Study questions: a three-helix minibinder on a Uma2 family endonuclease

The surface covered here is a mixed one: a helix with exposed positive charge, a neighbouring strand patch that is greasy and aromatic, and loops rich in acidic residues. It belongs to a Uma2 family endonuclease from an Armatimonadota bacterium, and the binder is a small protein of 88 residues. Every structure and outcome below is computed, not measured, so the predicted effects on binding may turn out to be mistaken.

Target sequence: MAVVTQERPSADGGALRPAPPTRPAKERITFAEYMERERKSDIKHNFVDGVMEPAWGDVGGTVSGASFEHNLICKNLTLLFGNALYSSACETLGSDMRVEVSDNRLCYYPDLVIVCGDPQITPDECLQNPILIVEVLSSSTATKDRTTKSRQYRAINSLRHYVLVDQYEPLVEHYERQGDGKWVVGGEYDSLDDTWQLTVGTTVIAIPLAEIYRRVSFPENDPAEIEGE
Starting binder sequence: MKYTYESILELAEEHPEAFRDVVESVDDFLEAVKEGYDAENEELMKYGLFAWKLRRLLFRMKVKIEDREDRREITRRLYEHFKRKALQ

A model of the two together, with the target as the first chain:
């Protein structure tokens, strides 16, 4: 007895199918698998809806760490916030603090994170309640991800401050959540002569941009062209 | 050299490929609003993205707008221009 299989006739437009991708779709894994792999990894990875992605660089291309200038800015910010908040109920944390934006779906490592009061830490060591996130901006491919990341971070109920710091010239963009949940520009600072003032928890902090950029060299050319973006 | 809104707009018309990424950031805003996100919050963040991409592009093109208020006004006018065109 033979089984006869009737092929589905091709629809008129079906003969012009797009070519399949030249590389396989990224593997989707469980959050438990992500955590196990991440604990053993020499580099940090974000977790985005089942996909484990390097936090820095492109796995398919040249992988590079953060620039020297990126590291200097992060160090300066850590010192400035750390000193200002030392006696407060707030903790200033670096890029090794994994933030879980949505339960078992979204994990990131922001460049700087501040939490106040009682930190909500999962058994997997993910922080859930930051009050402030800083991202130090780098090359153009990360920009689209930061657009999506910006929207995802804004969904964190505790978040009151989202801060973007450019590394190629003086620029600090401070977005602040209001009591009604709407976000506004808390400030835009684009000169080394500017001073950024904000309130974190109950502490008023004044940060000169010259201190954020202390000893930072600004390039004459856009490094994105040099880094292969 | 002095730059105005009109001179930067002319640059955009002369170099559409160079400005493509900047202009497309406006389209991302329109799509988010269609998906039901809060339009005011989305515009705030998307304007910021547009302004940042424009700063990066002008830096690569060696275009420096010296006056801070001119930079802000030119950026705002360019954003509104491309937003209007995207809605047509």
């Amino acid at each position: 007895m033979a089984v006869v299989t009737q092929e589905r006739p091709s629809a008129d437009g079906g003969a012009l199918r797009p070519a399949p991708p030249t590389r396989p779709a990224k593997e989707r894994i469980t959050f438990a698998e992500y955590m196990e792999r991440e604990r053993k990894s020499d580099i940090k990875h974000n977790f985005v809806d089942g996909v484990m992605e390097p936090a820095w660089g492109d796995v398919g291309g040249t992988v590079s760490g953060a620039s020297f200038e990126h590291n200097l800015i992060c160090k300066n910010l850590t010192l400035l916030f750390g000193n200002a908040l030392y006696s407060s109920a707030c903790e200033t944390l670096g890029s090794d603090m994994r933030v879980e934006v949505s339960d078992n779906r979204l994990c990131y490592y922001p460049d700087l994170v501040i939490v106040c009061g009682d930190p909500q830490i999962t058994p997997d060591e993910c922080l859930q309640n930051p009050i402030l996130i800083v991202e130090v901006l780098s090359s153009s491919t990360a920009t689209k991800d930061r657009t999506t990341k910006s929207r995802q971070y804004r969904a964190i109920n505790s978040l009151r401050h989202y801060v973007l710091v450019d590394q190629y010239e003086p620029l600090v963009e401070h977005y602040e959540r209001q009591g009604d949940g709407k976000w506004v520009v808390g400030g835009e600072y684009d000169s080394l002569d500017d001073t950024w003032q904000l309130t974190v928890g109950t502490t008023v902090i004044a940060i000169p941009l010259a201190e954020i950029y202390r000893r930072v060299s600004f390039p004459e050319n856009d490094p994105a062209e040099i880094e292969g973006e | 050299m002095k730059y105005t809104y009109e001179s930067i707009l002319e640059l955009a018309e002369e170099h559409p490929e160079a400005f493509r990424d900047v202009v497309e950031s406006v389209d991302d805003f329109l799509e988010a609003v269609k998906e039901g996100y809060d339009a005011e919050n989305e515009e705030l963040m998307k304007y910021g993205l547009f302004a940042w991409k424009l700063r990066r592009l002008l830096f690569r093109m060696k275009v420096k707008i010296e006056d801070r208020e001119d930079r802000r006004e030119i950026t705002r006018r360019l954003y509104e221009h491309f937003k209007r065109k995207a809605l047509q």

Most of the starting contacts come from the binder's helix 3. Its Glu42 forms salt bridges with target Arg151 and Arg154. Its Leu44 packs against target Tyr175, Trp183, Val184 and Val185, while Met45 lies against Ser150, Arg154, Tyr162 and Tyr175. Further along, Arg55, Arg56 and Arg60 face the acidic loops. On helix 4, Arg68, Arg71 and Arg72 pair with target Asp190, Asp194 and Glu188. Each mutant below is compared with the best design so far, which at first is the starting binder.

1. The mutant E42L/R68T changes two charged residues. Binder Glu42 bridges target Arg151 and Arg154; binder Arg68, on helix 4, bridges target Asp190 and Asp194. Would the E42L/R68T variant outcompete the best design so far for the target?
Prediction: No, it would plausibly lose by a wide margin, and the starting binder stays. The model settles on no trustworthy docked arrangement, so new contacts can't be read. Both mutations remove a charge that was matched by opposite charges, which probably hurts, but the pair doesn't show which matters more.

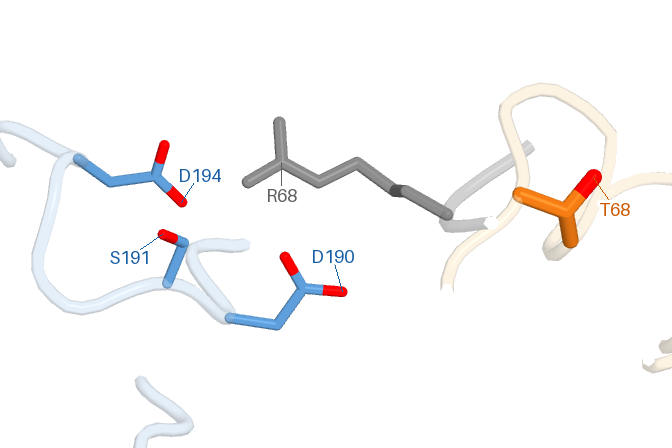
R68T beside target Asp190, Ser191 and Asp194, laid onto the earlier pose, with the old side chain gray, the new one orange and the target's residues blue. In every panel, a dashed line is a polar contact in that particular model; the description keeps to bonds found in a majority of the models.

2. Binder Arg71, on helix 4, forms a salt bridge with target Asp190. The mutation R71A trims it to a small, uncharged side chain. Would you keep the R71A variant or drop it?
Prediction: Either way; binding is expected to stay about the same, so the starting binder remains the reference. Ala71 has no steady contact with the target, but binder Arg72 now bridges Asp190. That neighbouring positive charge may make up for the lost one.

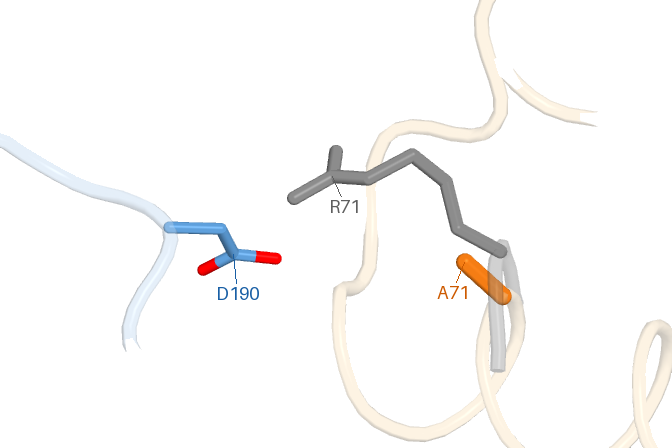
R71A beside target Asp190.

3. The same binder residue, Arg71, with its salt bridge to target Asp190, now becomes a polar, uncharged one: R71N. Claim: the R71N variant and the best design so far bind the target about equally. True or false?
Prediction: False; the variant is expected to bind much worse, and it is not kept. No reliable docked pose emerges. Losing the charge can't be the whole reason, since R71A loses it too and holds level; the contacts leave the difference unexplained.

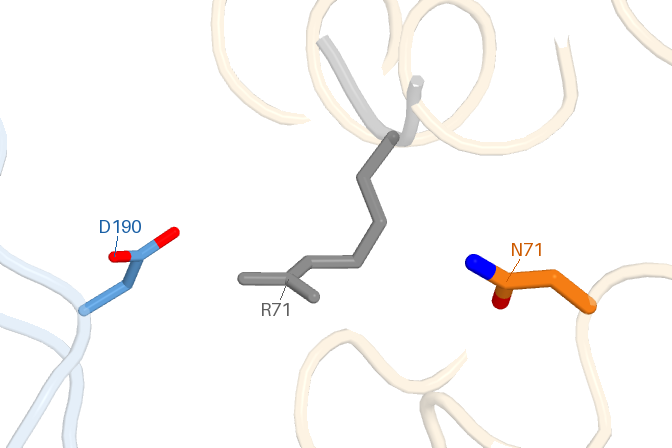
R71N beside target Asp190, laid onto the earlier pose.

4. R71E reverses the charge at this position, where binder Arg71 bridges target Asp190. Does the R71E variant show enhanced affinity over the best design so far?
Prediction: No, predicted affinity is greatly diminished, and the starting binder stays. Again the model gives no dependable pose. A likely factor is repulsion, as Glu71 would bring a negative charge towards the negative Asp190.

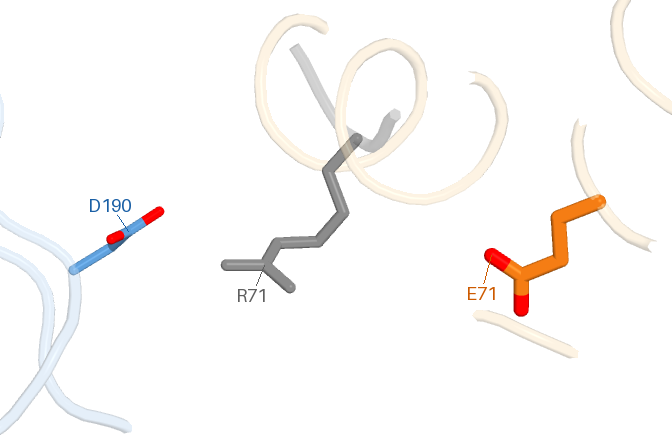
R71E beside target Asp190, laid onto the earlier pose.

5. Binder Asp38 lies in the loop before helix 3 and has no steady contact with the target. D38Q replaces its negative charge with a neutral polar group. Say whether D38Q raises binding.
Prediction: It doesn't; binding is expected to be flat, and the mutation is not carried forward. Gln38 makes no steady contact either, which fits a change that matters little in this design.

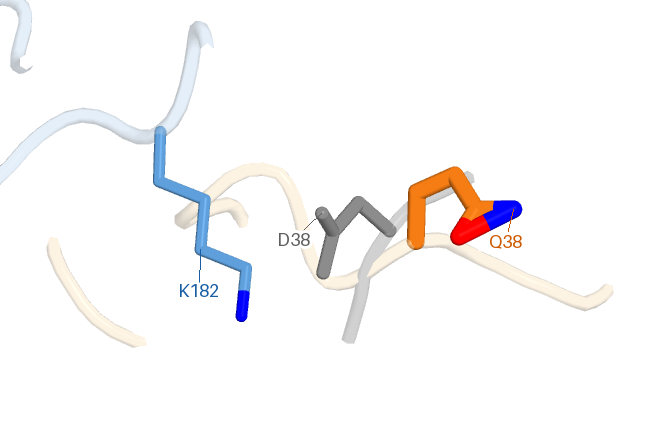
D38Q, with target Lys182 drawn.

6. E42L now appears alone. Binder Glu42, on helix 3, holds salt bridges to target Arg151 and Arg154, and leucine offers no charge. Would the E42L variant outcompete the best design so far?
Prediction: No, it would plausibly lose heavily, so Glu42 stays. No trustworthy pose is found. This mutation is enough by itself for a large predicted loss, probably because two positive target residues are left without their negative partner.

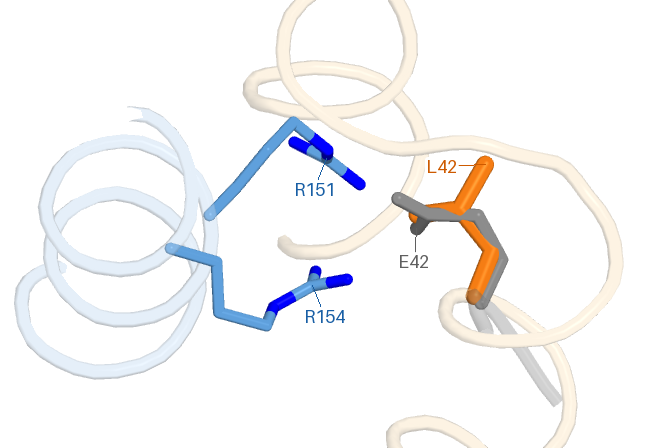
E42L beside target Arg151 and Arg154, laid onto the earlier pose.

7. The mutant W52K/R72N alters helix 3 and helix 4 together. Binder Trp52 has only marginal contact with target Leu137, Asp166 and Leu171, while binder Arg72 forms a salt bridge with target Glu188. Would you keep the W52K/R72N variant or drop it?
Prediction: Drop it; binding is expected to suffer badly. The model can't place the mutant with confidence, so its contacts are unknown. Losing the positive charge opposite Glu188 may contribute, but the two mutations aren't separated.

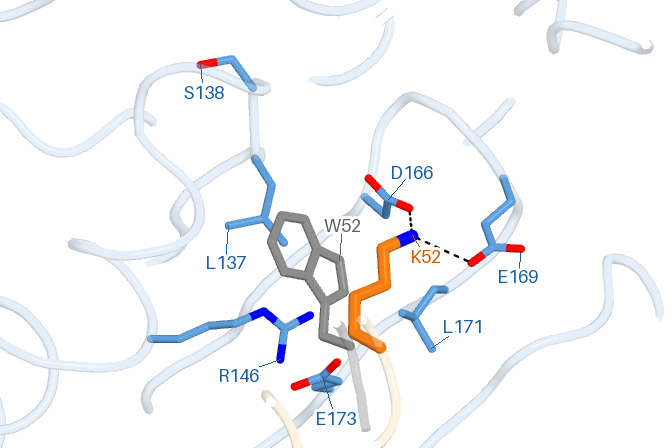
W52K, with target Leu137, Ser138, Arg146, Asp166, Glu169, Leu171 and Glu173 among the residues drawn.

8. Binder Val23 is on helix 2 and has no steady contact with the target. V23P puts a proline there. Claim: the V23P variant and the best design so far bind the target about equally. True or false?
Prediction: False; the variant is expected to bind better, and V23P is carried forward. Pro23 doesn't touch the target steadily either. Elsewhere, binder Asp38 gains a salt bridge with target Lys182, while Arg60 loses its contacts with Asp222. This exchange doesn't clearly explain the gain.

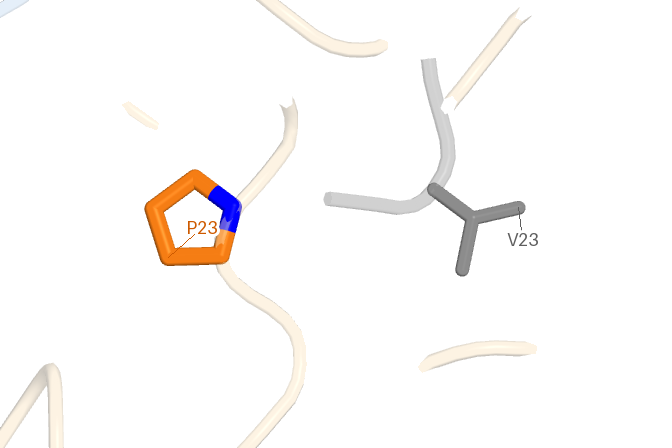
V23P, with the old binder laid onto the new pose and no target residue close enough to be drawn.

9. L49K/R60K alters two helix 3 residues. Binder Leu49 packs against target Thr143 and Arg146; binder Arg60 packs against target Glu225 and forms a salt bridge with it. Does the L49K/R60K variant show enhanced affinity over the best design so far?
Prediction: No, predicted affinity is greatly diminished, and neither mutation is kept. No reliable pose emerges. Lys49 would put a positive charge near the positive Arg146, a plausible problem, whereas Lys60 keeps the charge of Arg60. The separate effects remain untested.

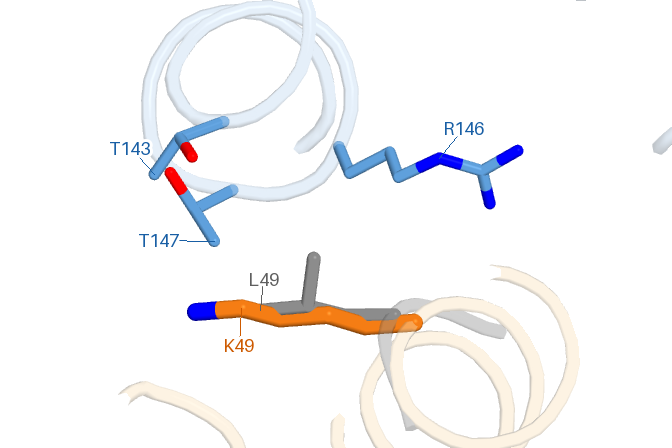
L49K beside target Thr143, Arg146 and Thr147.

10. Binder Met45, on helix 3, now packs against target Arg146 and Tyr175. M45F swaps it for an aromatic residue. Say whether M45F raises binding.
Prediction: It does, by the model's estimate, and M45F joins V23P in the best design so far. Phe45 packs against target Ser150, Arg154, Tyr162 and Tyr175, and binder Arg60 regains its salt bridge with Asp222. The larger aromatic ring probably suits a patch containing two tyrosines.

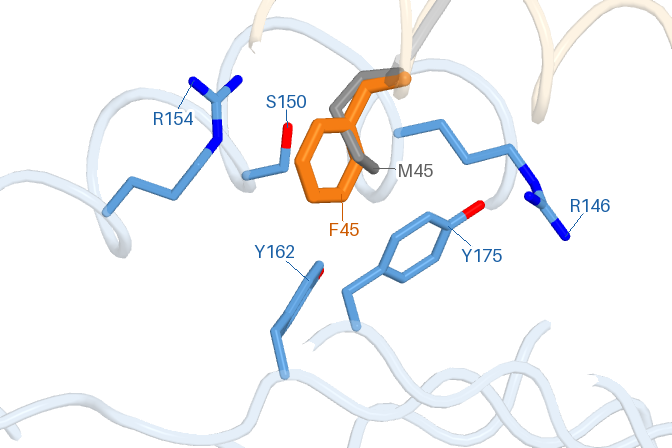
M45F beside target Arg146, Ser150, Arg154, Tyr162 and Tyr175.

11. E40Q/R56E changes two charged helix 3 residues. Binder Glu40 bridges target Lys182; binder Arg56 bridges target Asp166, Glu169 and Asp222. Would the E40Q/R56E variant outcompete the best design so far?
Prediction: No, it would plausibly lose, and both original residues stay. Gln40 keeps only slight contact with Lys182 and Trp183, and Glu56 has no steady contact. Binder Trp52 gains packing on Leu137 and Asp166, evidently not enough to compensate. A negative residue facing three acidic ones is a likely handicap, though the mutations come as a pair.

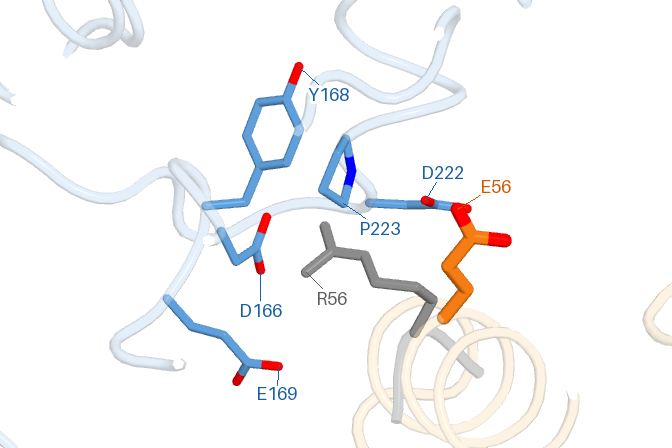
R56E beside target Asp166, Tyr168, Glu169, Asp222 and Pro223.

12. Binder Leu44, on helix 3, packs against target Tyr175, Trp183 and Val184. L44F keeps the position greasy but makes it larger and aromatic. Would you keep the L44F variant or drop it?
Prediction: Drop it; binding is expected to suffer greatly. Phe44 still packs against Trp183 and Val184 but no longer against Tyr175. The salt bridges from binder Asp38 to Lys182 and from Arg60 to Asp222 also go. The extra size may fit poorly here.

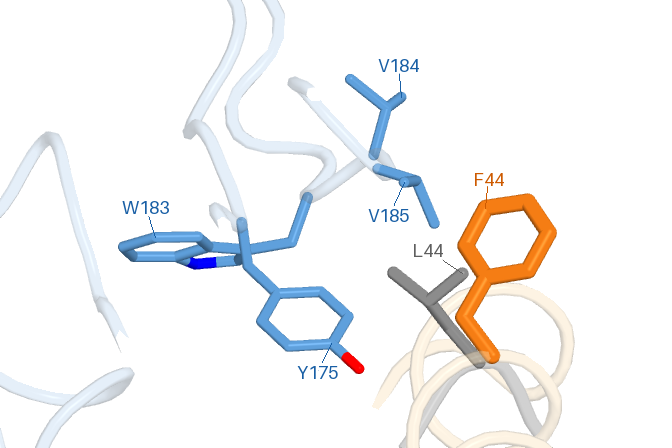
L44F beside target Tyr175, Trp183, Val184 and Val185.

13. At the same position, L44D replaces the greasy side chain that packs against target Tyr175, Trp183 and Val184 with a charged one. Claim: the L44D variant and the best design so far bind the target about equally. True or false?
Prediction: False; the variant is expected to bind much worse, so Leu44 stays. Asp44 packs only against Val185, and helix 2 loses contacts from binder Asp21 to Thr143 and from Asp28 to Arg151. A negative charge is probably a poor match for this largely greasy patch.

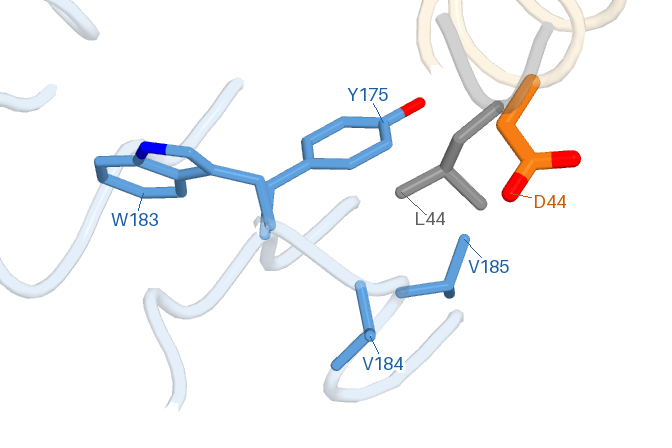
L44D beside target Tyr175, Trp183, Val184 and Val185.

14. K46Y/F59R changes two helix 3 positions. Binder Lys46 has no steady contact; binder Phe59 packs against target Glu220, Asn221 and Asp222. Does the K46Y/F59R variant show enhanced affinity over the best design so far?
Prediction: Yes, enhanced affinity is expected, and both mutations are carried forward. Arg59 hydrogen-bonds through its side chain to the backbone of target Tyr168 and Pro219 and packs against Glu169; Tyr46 has no steady contact. Some other contacts are lost, including Arg60's salt bridge with Asp222. A positive side chain plausibly suits this acidic region, but the pair doesn't isolate F59R.

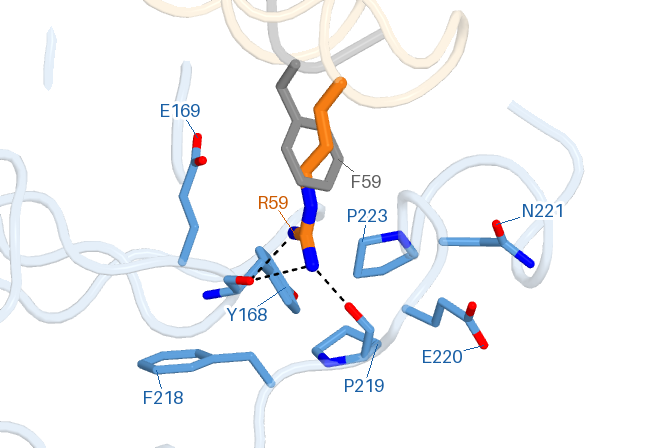
F59R, with target Tyr168, Glu169, Phe218, Pro219, Glu220, Asn221 and Pro223 drawn.

15. Binder Ala32, on helix 2, packs against target Arg151. A32F puts a much larger aromatic residue there. Say whether A32F raises binding.
Prediction: It doesn't; the model expects it to lower binding, and Ala32 stays. Phe32 still packs against Arg151, but binder Asp28 loses its salt bridge with that same residue. The added bulk may disturb the contacts around it.

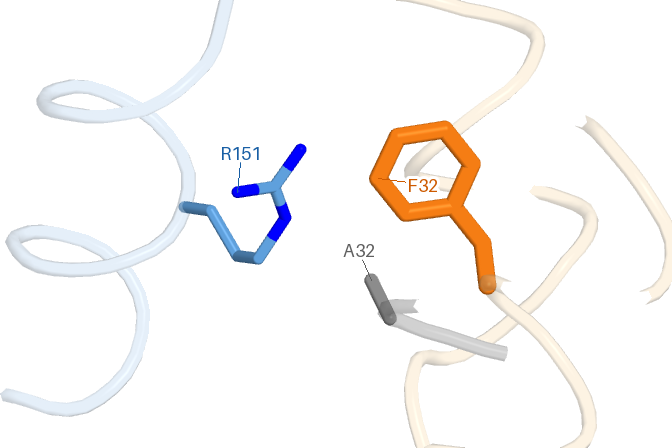
A32F beside target Arg151.

16. E43P/R55L again alters helix 3 twice. Binder Glu43 has no steady contact; binder Arg55 packs against target Glu169 and Leu171 and bridges Asp190. Would the E43P/R55L variant outcompete the best design so far?
Prediction: No, it would plausibly lose by a wide margin, and neither mutation is kept. The whole binder shifts on the target. Leu55 packs only against Glu169, Pro43 touches nothing steadily, and helix 2 loses several contacts. Removing Arg55's charge from an acidic area may hurt, but the proline could equally be responsible.

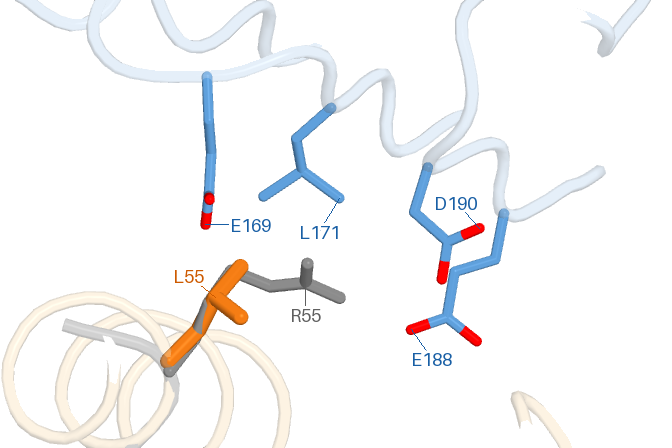
R55L beside target Glu169, Leu171, Glu188 and Asp190.

17. In R20Y/F45L, binder Arg20 on helix 2 gives up a side-chain hydrogen bond to the backbone of target Glu229, and binder Phe45 gives up packing on Ser150, Arg154, Tyr162 and Tyr175. Would you keep the R20Y/F45L variant or drop it?
Prediction: Drop it; binding is expected to suffer, so Phe45 and Arg20 stay. Tyr20 packs against Glu229, while Leu45 reaches Arg151 and Arg154 but neither tyrosine. Losing the aromatic ring is a plausible cause, though R20Y changes at the same time.

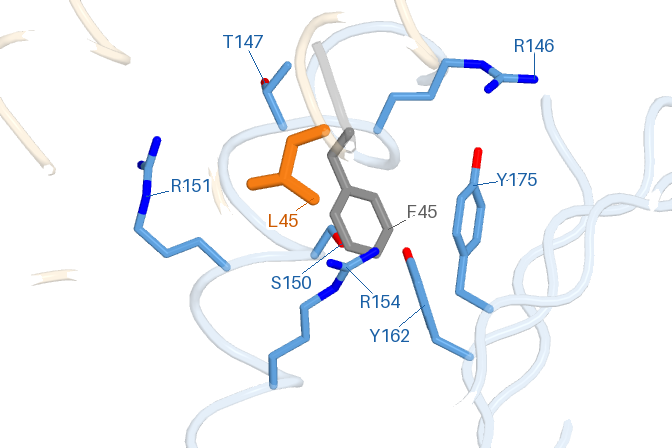
F45L beside target Arg146, Thr147, Ser150, Arg151, Arg154, Tyr162 and Tyr175.

18. S25V/R60S changes two residues at the margins. Binder Ser25, on helix 2, only grazes target Thr143 and Thr147; binder Arg60, on helix 3, only grazes Glu225. Claim: the S25V/R60S variant and the best design so far bind the target about equally. True or false?
Prediction: False; the variant is expected to bind better, and both mutations are carried forward. Val25 has no steady contact and Ser60 still only grazes Glu225. Phe45 now also packs against Trp183, yet helix 2 loses its contacts from Arg20, Asp21 and Asp28. The contacts don't clearly account for the gain.

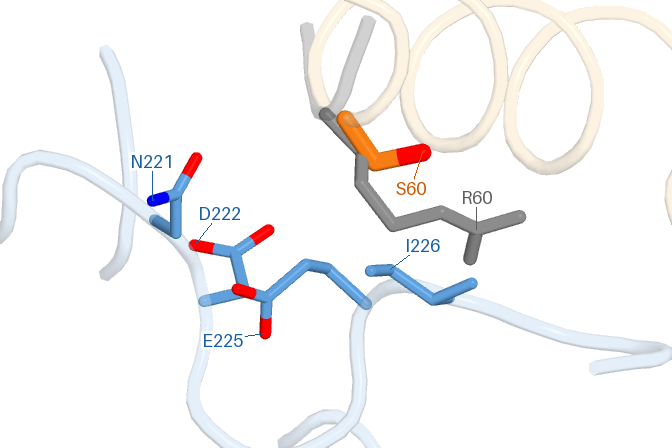
R60S beside target Asn221, Asp222, Glu225 and Ile226.

The overall best is therefore the design carrying V23P, S25V, M45F, K46Y, F59R and R60S, and it is predicted to bind far better than the starting binder.

Final binder sequence: MKYTYESILELAEEHPEAFRDVPEVVDDFLEAVKEGYDAENEELFYYGLFAWKLRRLLRSMKVKIEDREDRREITRRLYEHFKRKALQ

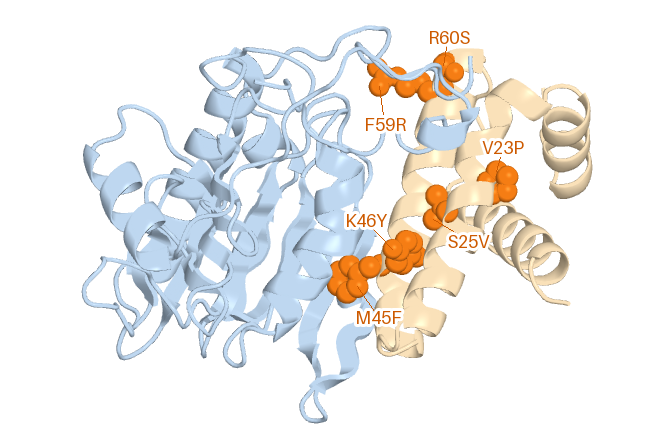
The whole final complex, with the target pale blue, the binder pale orange and the side chains that differ from the start shown as orange spheres.

What does this target want from a binder? The predictions favor a helix 3 that matches each part of the surface in turn. Position 42 should be negative, facing target Arg151 and Arg154; E42L alone is costly. Position 44 favors leucine against Tyr175, Trp183 and the nearby valines, since both a larger aromatic and an acid fare much worse. Position 45 favors phenylalanine over methionine, and the loss with leucine agrees, though that comes alongside R20Y.

Towards the acidic loops, positive side chains look suitable at positions 55, 56 and 59, with the caution that each was tested only in a pair. On helix 4, Arg68 and Arg72 pair with acidic residues and seem worth keeping, again on paired evidence. Position 71 tolerates alanine but not asparagine or glutamate, so charge alone doesn't decide it. Position 60 doesn't need arginine in the final setting, where serine is accepted together with S25V.

The things to avoid are a negative charge facing the acidic loops, a charge in the greasy strand patch, and extra bulk at position 32. The gain from V23P, away from the target, is a reminder that contacts alone don't explain every predicted improvement.